Scientist: The target is the DUSAM domain-containing protein from Haloferax.

Target sequence: MTDAVDLPVRVRDALTAAFGDAREAIRSGDTETARECTEKASRILQHKVPPSPLKEQLKHGLAAVERTVADEPLVASEYLRLMKQLLDE

Starting nanobody, numbered sequentially like the target: QVQLVESGGGLVQAGGSLRLSCAASRSDVSFLLMGWYRQAPGKQRELVADIFTNGSTAYADSVKGRFTIARDNAKNTAYLQMNSLKPEDTAVYYCNALSLGPGASSLWGQGTQVTVSS

Predicted complex (target, then binder):
């Protein structure tokens, strides 16, 4: 595993909230809101997270959520949970 | 490419046990999350248990205390120990593995039938 990135607390919290909001939207069947949440996370990632193995993993995870959210919402939800776990380590 | 090979399903009496295995066909592919879903006839597929590379686990409420998931990272293999089986555990069990590398994707096993007779 790559080393954990030393993120400011506010950035970690903002990403965690966006991932959680996306999961809640998926639970409610609201695919459009879920996409809005992951787009917000993508902008935070792009602008607030320095180049790192964690940044690349989260970029790939967000792309996977985008590909699965409509047709495999349980898988999309698990990618979001995995990304939240990566932030806690 | 990478395939997931499942084994260990079958017919068992209520109260019995089974152990499912799911092995990736390549050991050099890193999966950050491996797990098991199940689908009973006429129902939607549901998460049963999963395990992160660091050993962190999650379980559906309906299986907590009865099922245990484990993994062997060196062999890229996940195991689901299923104890105290009930007829309502009857389903096709599918292994799933998630990666976050380039081309991040979800891989599915072909499924293995678990039937618990009352």
């Amino acid at each position: 595993m790559t080393d954990a990135v030393d993120l400011p607390v506010r950035v970690r919290d903002a990403l965690t909230a966006a991932f959680g909001d996306a999961r809640e939207a998926i639970r409610s069947g609201d695919t459009e809101t879920a996409r809005e949440c992951t787009e917000k996370a993508s902008r935070i990632l792009q602008h607030k997270v320095p180049p790192s193995p964690l940044k690349e993993q989260l970029k790939h995870g967000l792309a996977a959520v985008e590909r699965t959210v409509a047709d495999e919402p349980l898988v999309a939800s698990e990618y979001l949970r995995l990304m939240k776990q990566l932030l806690d380590e | 490419q990478v395939q997931l090979v499942e084994s260990g399903g079958g017919l068992v009496q209520a109260g019995g046990s089974l152990r499912l295995s799911c092995a990736a066909s390549r050991s050099d592919v890193s999966f950050l999350l491996m797990g098991w879903y199940r689908q009973a006839p006429g129902k939607q597929r549901e998460l049963v248990a999963d395990i992160f590379t660091n050993g962190s686990t999650a379980y559906a409420d309906s299986v907590k205390g009865r099922f245990t998931i484990a993994r062997d990272n060196a062999k890229n293999t996940a195991y689901l120990q299923m104890n105290s089986l009930k007829p309502e555990d009857t389903a096709v069990y599918y292994c799933n593995a998630l990666s976050l590398g380039p081309g991040a994707s979800s891989l599915w096993g072909q499924g293995t039938q678990v039937t618990v007779s009352s």

Colleague: The structures and outcomes, however plausible, are all computed rather than measured.

Scientist: What happens with D50I and T53V in CDR2, plus G103I in CDR3?

Colleague: The set is predicted to be deleterious, and the variant has no reliable docked structure. In the starting design, binder Asp50 forms a salt bridge with target Arg81, despite lying near the like-charged Glu78. Binder Thr53 has no stable contact, and Gly103 only grazes target Arg67. Isoleucine cannot keep the salt bridge, which may matter, though any of the changes could be responsible.

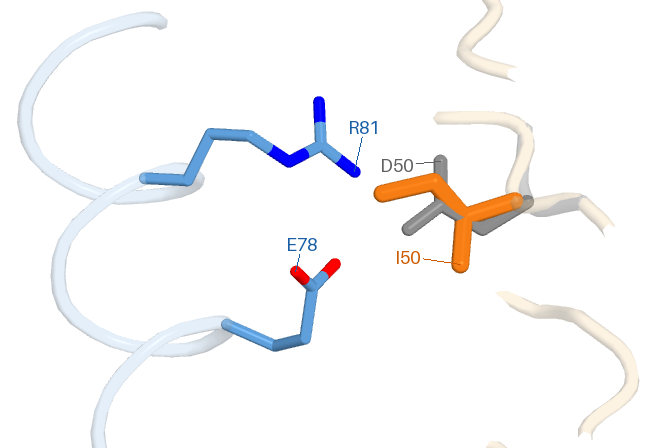
D50I laid onto the earlier pose near target Glu78 and Arg81, with the old side chain gray, the new one orange and target residues blue. Throughout, dashed lines are the polar contacts of just the one model drawn; the text follows the consensus of the predictions, so the two can differ.

Scientist: Next, L32N in CDR1, F52L in CDR2 and S99T in CDR3?

Colleague: Together they are predicted to be neutral, so the starting design remains the running best. Binder Asn32 rests on target Leu82, as leucine does. Binder Phe52 covers target Leu82, Leu86 and Glu89, whereas the smaller Leu52 lies against Gln85. Binder Thr99 gains a backbone hydrogen bond to target Tyr79, which serine only brushes. Gains and losses may cancel.

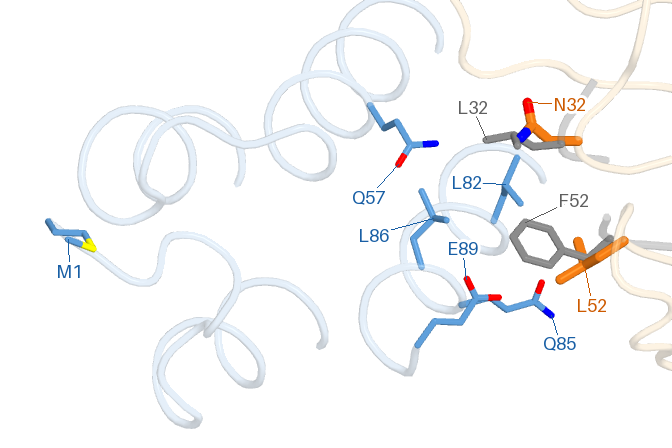
F52L and L32N, with target Gln57, Leu82, Gln85, Leu86 and Glu89.

Scientist: And P102S, in CDR3?

Colleague: Neutral is the prediction, and it is not kept. The binder's proline ring sits against target His60, while serine hardly reaches it. That packing apparently contributes little.

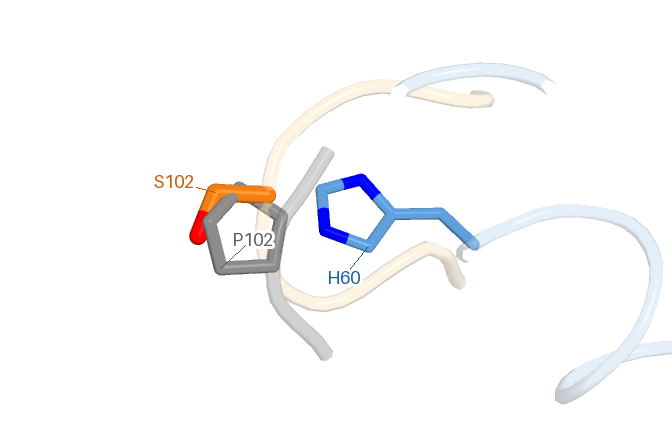
P102S beside target His60.

Scientist: What about F52W, L98W and L100F?

Colleague: They are predicted to be deleterious, with no dependable pose. Alongside the Phe52 contacts, the running best has CDR3 Leu98 against target Glu78 and Tyr79, and Leu100 against target Gln57, Tyr79, Leu82 and Leu86. Enlarging all these side chains at once may crowd the helical surface.

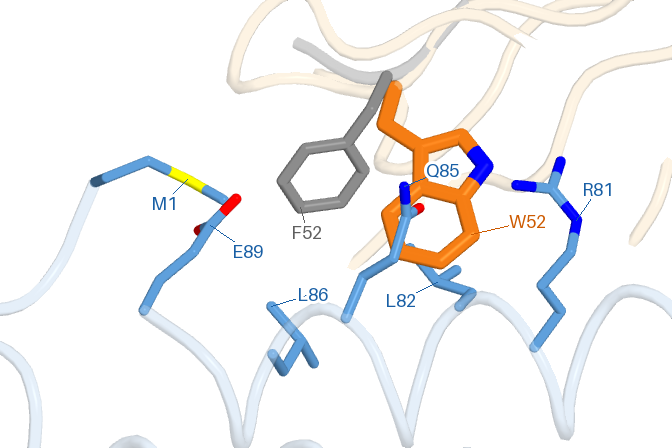
F52W laid onto the earlier pose, near target Arg81, Leu82, Gln85, Leu86 and Glu89.

Scientist: How does N54E fare in CDR2?

Colleague: It is predicted to be neutral and is set aside. Binder Asn54 hydrogen-bonds to target Glu89. Glutamate puts a like charge near that residue and bonds to target Gln85 instead, as does binder Ser56. Meanwhile, binder Leu100 loses target Gln57, and Ser106 loses its backbone hydrogen bond to target Tyr79. The exchange seems to balance.

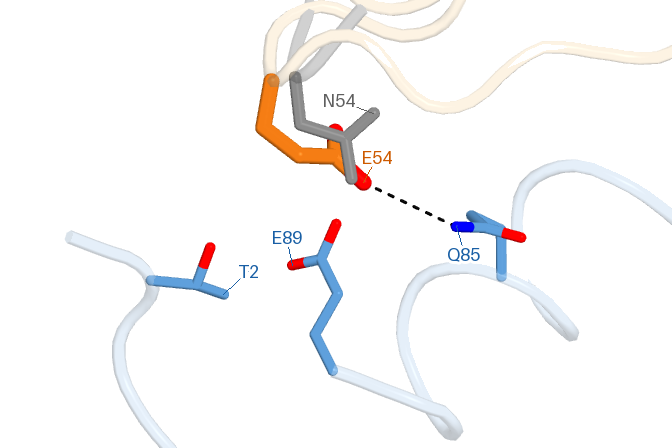
N54E with target Gln85 and Glu89.

Scientist: What does L32Q do?

Colleague: This change is predicted to be beneficial and gives a new running best. Both leucine and glutamine lie against target Leu82, so the contacts don't explain the gain. In general, glutamine can pack with its methylene groups while offering a polar tip.

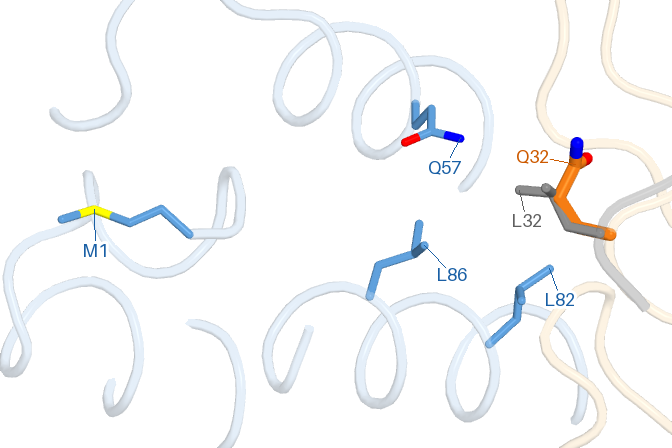
L32Q with target Gln57, Leu82 and Leu86.

Scientist: Then S56N in CDR2, with G101Y and S105T in CDR3?

Colleague: The combination is predicted to be beneficial, and all three carry forward. Binder Asn56 hydrogen-bonds to target Gln85, which serine scarcely reaches. Binder Tyr101 lies against target Gln57, replacing glycine's backbone hydrogen bond to target His60. Binder Thr105 keeps serine's backbone bond to target Tyr79.

Nearby, binder Gln32 gains a hydrogen bond to target Gln57, Leu100 trades target Leu86 for Gly61, and Pro102 swaps packing on target His60 for a backbone bond. Binder Ser99 loses a backbone bond to target Tyr79. The loop seems to settle differently, and no single change can take the credit.

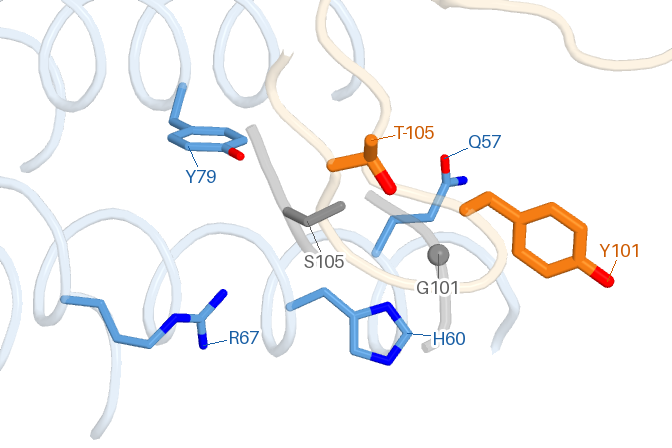
S105T and G101Y, with target Gln57, His60, Arg67 and Tyr79.

Scientist: Suppose we take N56S with Y101L?

Colleague: That pair is predicted to be deleterious. Binder Leu101 still contacts target Gln57, but Ser56 gives up asparagine's hydrogen bond to target Gln85. The shorter reach of serine is a plausible cause, although the two changes aren't separated.

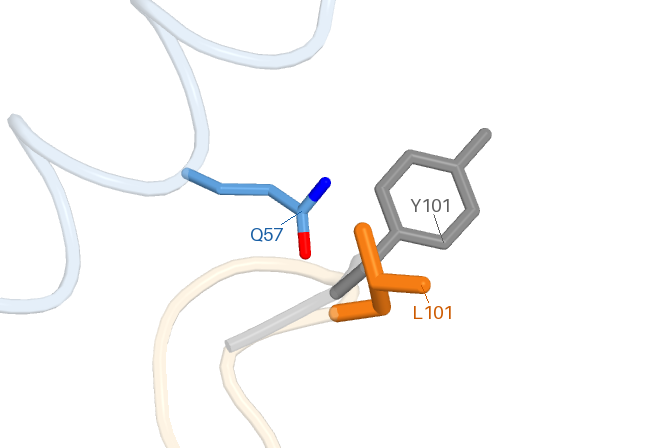
Y101L beside target Gln57.

Scientist: And Y101R alone?

Colleague: The predicted effect is strongly deleterious. Arginine leaves target Gln57, where tyrosine sits, and only skims His60. Binder Asn56 loses its bond to target Gln85, and Leu100 loses target Gly61 and a backbone bond to His60. Some starting contacts return, including binder Leu100 against target Leu86, but apparently don't compensate. A flexible, charged side chain may hold this loop less well.

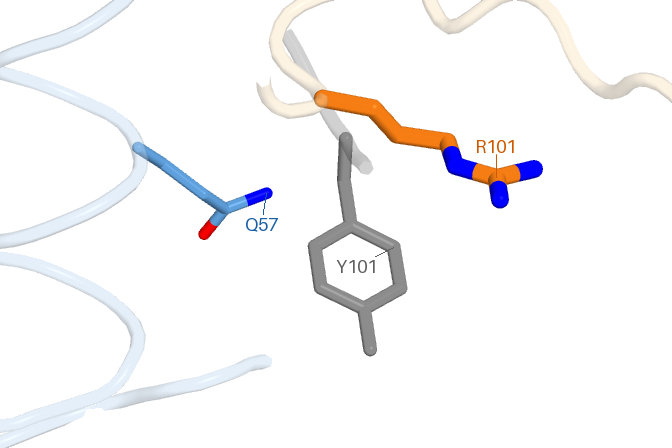
Y101R near target Gln57.

Scientist: What comes of S106M, late in CDR3?

Colleague: It is predicted to be strongly deleterious. Binder Ser106 both touches target Tyr79 and makes a backbone hydrogen bond to it. Methionine reaches target Val75 and Tyr79 but lacks that bond. Binder Ala104 and Thr105 also lose their hold on Tyr79, so the added hydrophobic contact may come at the cost of the loop's seating.

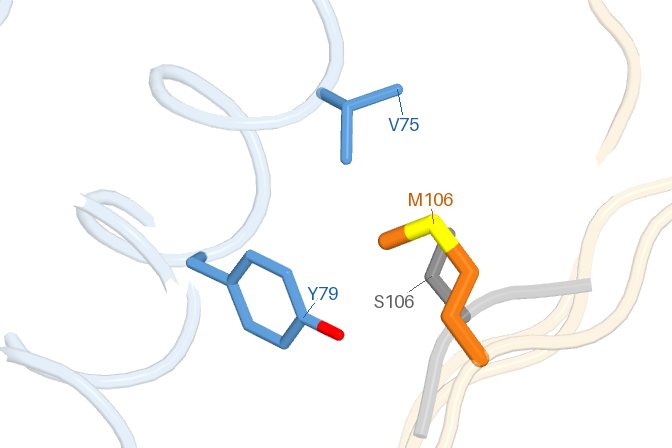
S106M with target Val75 and Tyr79.

Scientist: How about L98V with S106F?

Colleague: These are predicted to be beneficial, and both join the running best. Binder Phe106 spreads across target Val75, Glu78 and Tyr79 while keeping serine's backbone bond to Tyr79. Binder Val98 touches target Tyr79 and Leu82, where leucine touches Glu78 and Tyr79. Binder Asp50 gains packing against target Arg81, while Leu33 loses target Glu78 and Thr105 loses its backbone bond to Tyr79. The smaller valine may make room for the ring, but neither change is tested alone.

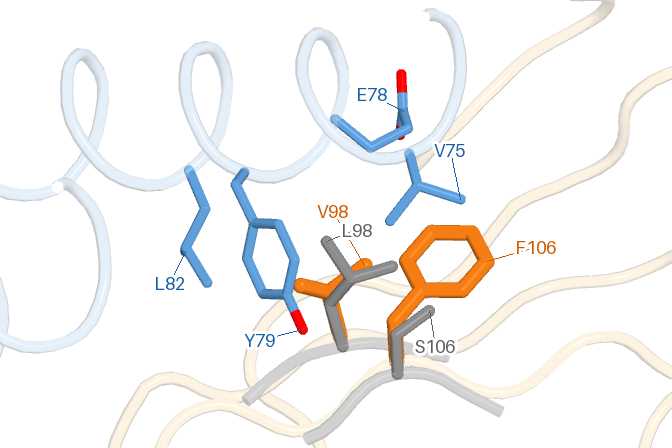
L98V and S106F, with target Val75, Glu78, Tyr79 and Leu82.

Scientist: What is the effect of L33H in CDR1?

Colleague: Strongly deleterious, by the prediction. Binder Leu33 nestles against target Leu82. Histidine hydrogen-bonds to target Glu78 instead, and binder Asp50 stops packing against target Arg81. A polar bond seems a poor substitute for that leucine-to-leucine contact, perhaps because burying polar groups costs them their bonds to water.

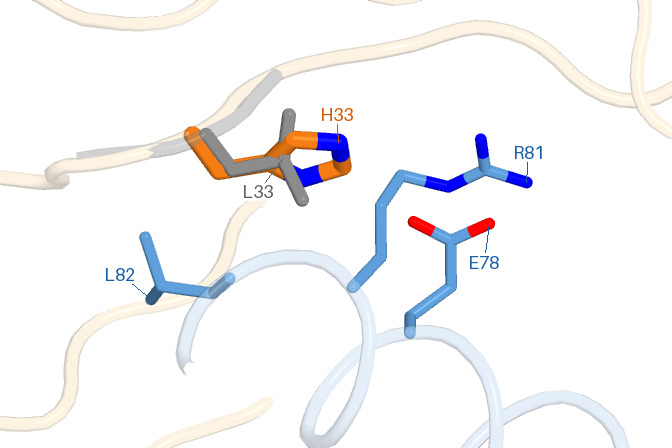
L33H with target Glu78, Arg81 and Leu82.

Scientist: And D50N together with F106V?

Colleague: The pair is predicted to be strongly deleterious. Binder Asn50 removes the like charge near target Glu78, but it forfeits the salt bridge and hardly meets target Arg81. Binder Val106 keeps target Val75 and Tyr79, while losing Glu78 and the backbone bond to Tyr79. Either loss could account for the result.

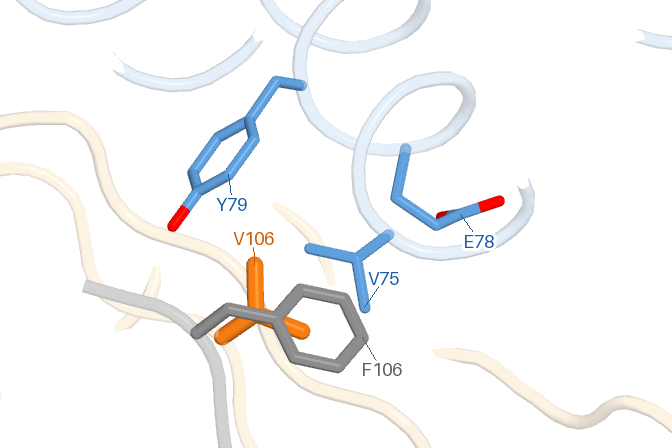
F106V with target Val75, Glu78 and Tyr79.

Scientist: What about T57Q, in the binder's CDR2?

Colleague: This one is predicted to be neutral and isn't kept. Threonine and glutamine both make only glancing contact with target Arg81, so the position probably has little to offer either.

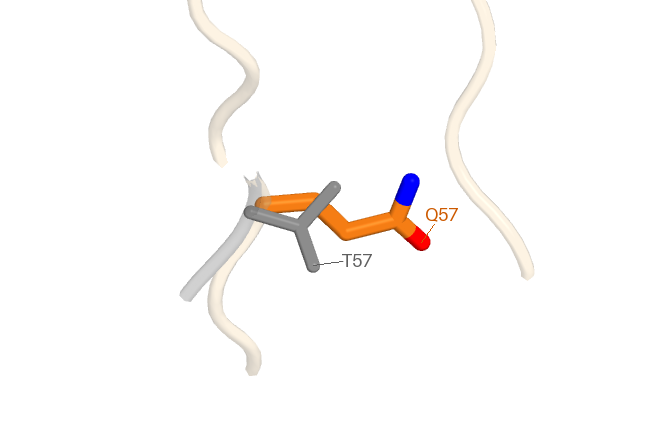
T57Q, with no target residue close enough to be drawn.

Scientist: Now Q32N, F52N and L100M?

Colleague: The prediction is strongly deleterious, and no trustworthy complex emerges. In the running best, binder Gln32 bonds to target Gln57 and rests on Leu82, while Phe52 covers target Arg81, Leu82 and Gln85. Binder Leu100 fits against target Gln57, Gly61, Tyr79 and Leu82, with a backbone bond to His60. All three changes affect the cover over Leu82, which may be too much at once. Asn32 appears in an earlier neutral round, so it needn't be the cause.

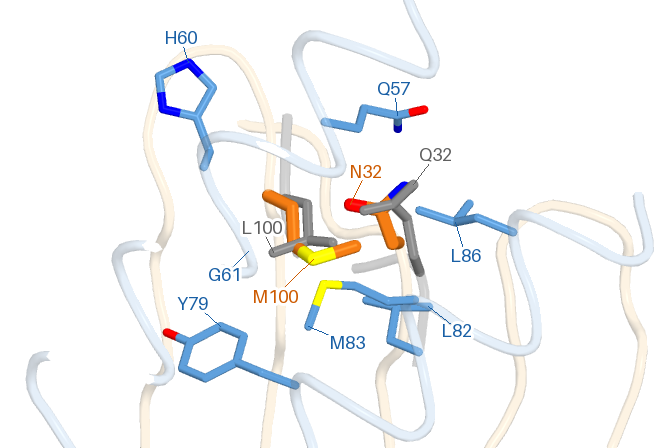
L100M and Q32N, with target Gln57, His60, Gly61, Tyr79 and Leu82.

Scientist: How do S99A and F106Y turn out?

Colleague: They are predicted to be strongly deleterious. Binder Ser99 only brushes target Tyr79 and Leu82, and alanine just brushes Tyr79. Binder Tyr106 covers the same target residues as phenylalanine but lacks the backbone bond to Tyr79, and Asp50 loses its packing against target Arg81. The missing bond may matter, or serine's hydroxyl may help shape the loop.

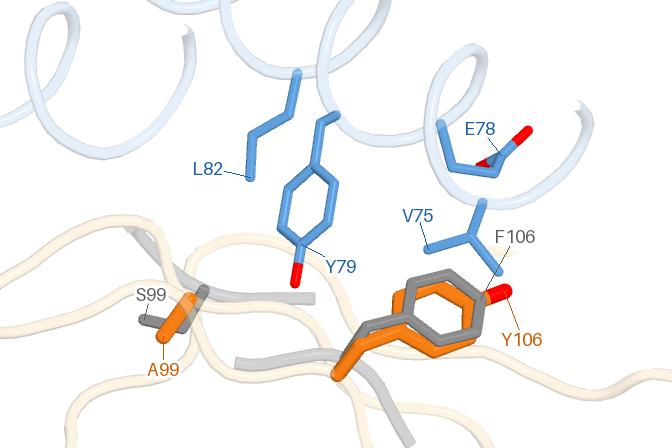
F106Y and S99A, with target Val75, Glu78, Tyr79 and Leu82.

Scientist: What follows from N54G and L100E?

Colleague: This round is predicted to be strongly deleterious, and the binder docks differently. Neither new residue holds a stable contact, so binder Asn54's hydrogen bond to target Glu89 disappears along with all of Leu100's interactions. A carboxylate probably suits the hydrophobic surface of target Tyr79 and Leu82 poorly, though the glycine may contribute.

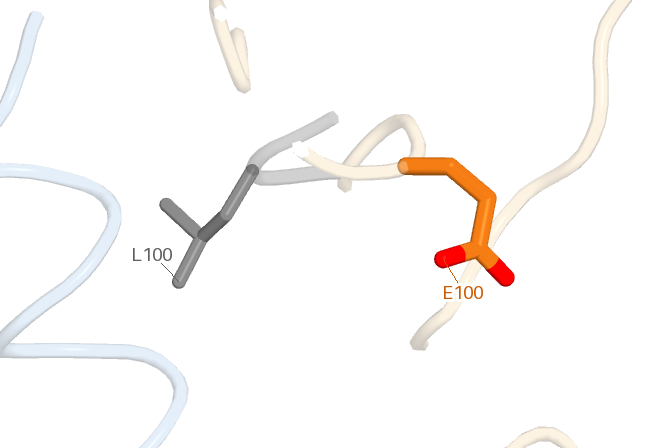
L100E, with the old binder laid onto the new pose and no target residue close enough to be drawn.

Scientist: And D50E, N56S and A104N?

Colleague: As a group they are predicted to be strongly deleterious. Binder Glu50 keeps the salt bridge to target Arg81 and the like charge near Glu78, but loses aspartate's packing on Arg81. Binder Ser56 hardly reaches target Gln85, against which Asn56 now rests. Binder Ala104 lies against target His60 and Tyr79. Asparagine there bonds to the His60 backbone and touches target Ala64 and Tyr79, while binder Leu100 loses its own backbone bond to His60. The larger residue may displace the loop, but the blame can't be assigned.

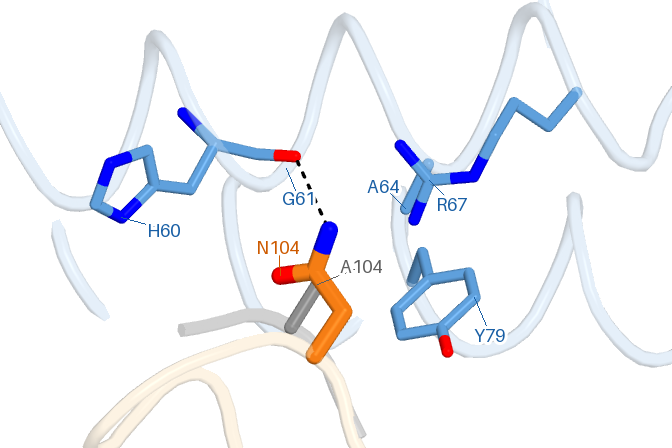
A104N with target His60, Gly61, Ala64, Arg67 and Tyr79.

Scientist: What about Y101L, P102G and F106Y?

Colleague: They are predicted to be neutral and are not adopted. Binder Leu101 keeps the contact with target Gln57. Binder Gly102 loses proline's backbone bond to target His60, but Gly103 supplies one and Leu100 gains packing there. Binder Asp50 again loses packing on target Arg81. This time binder Tyr106 keeps both phenylalanine's packing and its backbone bond to target Tyr79. Leu101 and Tyr106 thus seem tolerable in this setting, so their earlier rounds may reflect the accompanying changes.

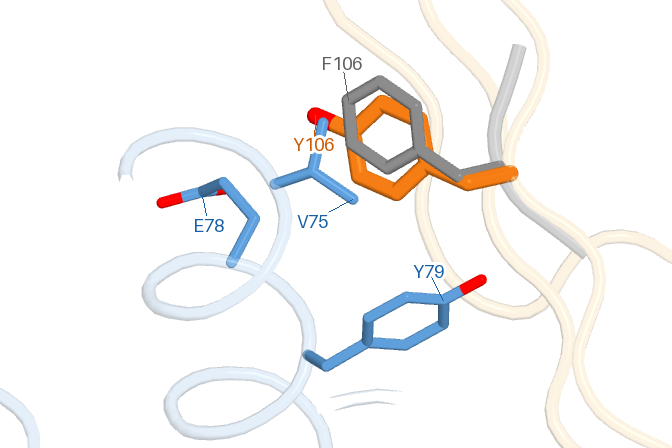
F106Y with target Val75, Glu78 and Tyr79.

Scientist: Which design is best overall?

Colleague: The one carrying L32Q, S56N, L98V, G101Y, S105T and S106F. It is predicted to be far better than the start, with a confidently modelled interface.

Final sequence: QVQLVESGGGLVQAGGSLRLSCAASRSDVSFQLMGWYRQAPGKQRELVADIFTNGNTAYADSVKGRFTIARDNAKNTAYLQMNSLKPEDTAVYYCNAVSLYPGATFLWGQGTQVTVSS

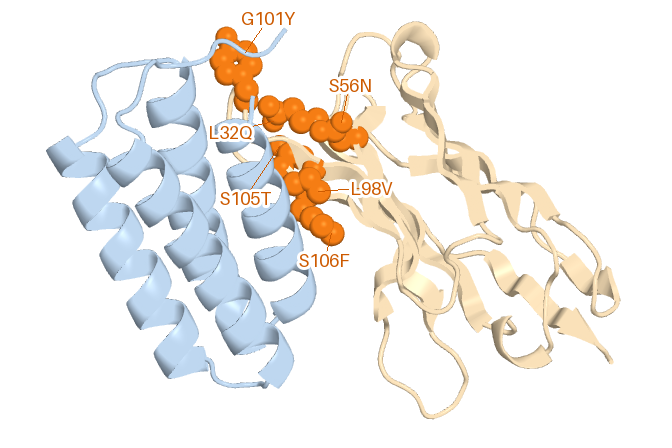
The final complex, with the target pale blue, the binder pale orange and side chains that differ from the start as orange spheres.

Scientist: So what does this target want from a binder?

Colleague: The predictions favor hydrophobic cover over the helical face bearing target Val75, Tyr79 and Leu82. Binder Leu33, Phe52, Val98 and Leu100 surround Leu82, and an aromatic ring at 106, paired with the small Val98, lies over Val75 and Tyr79. Backbone hydrogen bonds from CDR3 to target Tyr79 and His60 appear to seat the loop, with little Ala104 against both. From the framework, Tyr37 and Arg45 meet target Leu74, Tyr37 bonds to target Glu78, and Trp108 rests on target Val75.

Around that core, they favor binder Asp50 opposite target Arg81, Gln32 and an uncharged packing residue at 101 by target Gln57, and Asn56 by target Gln85. Binder positions 54, 57 and 102 tolerate some variation.

On single changes, the predictions argue against binder His33, Arg101, and Met106 alongside Leu98. Less certainly, from combined changes, they disfavor replacing Asp50, shortening Asn56, putting a charge at 100, or enlarging several core side chains together.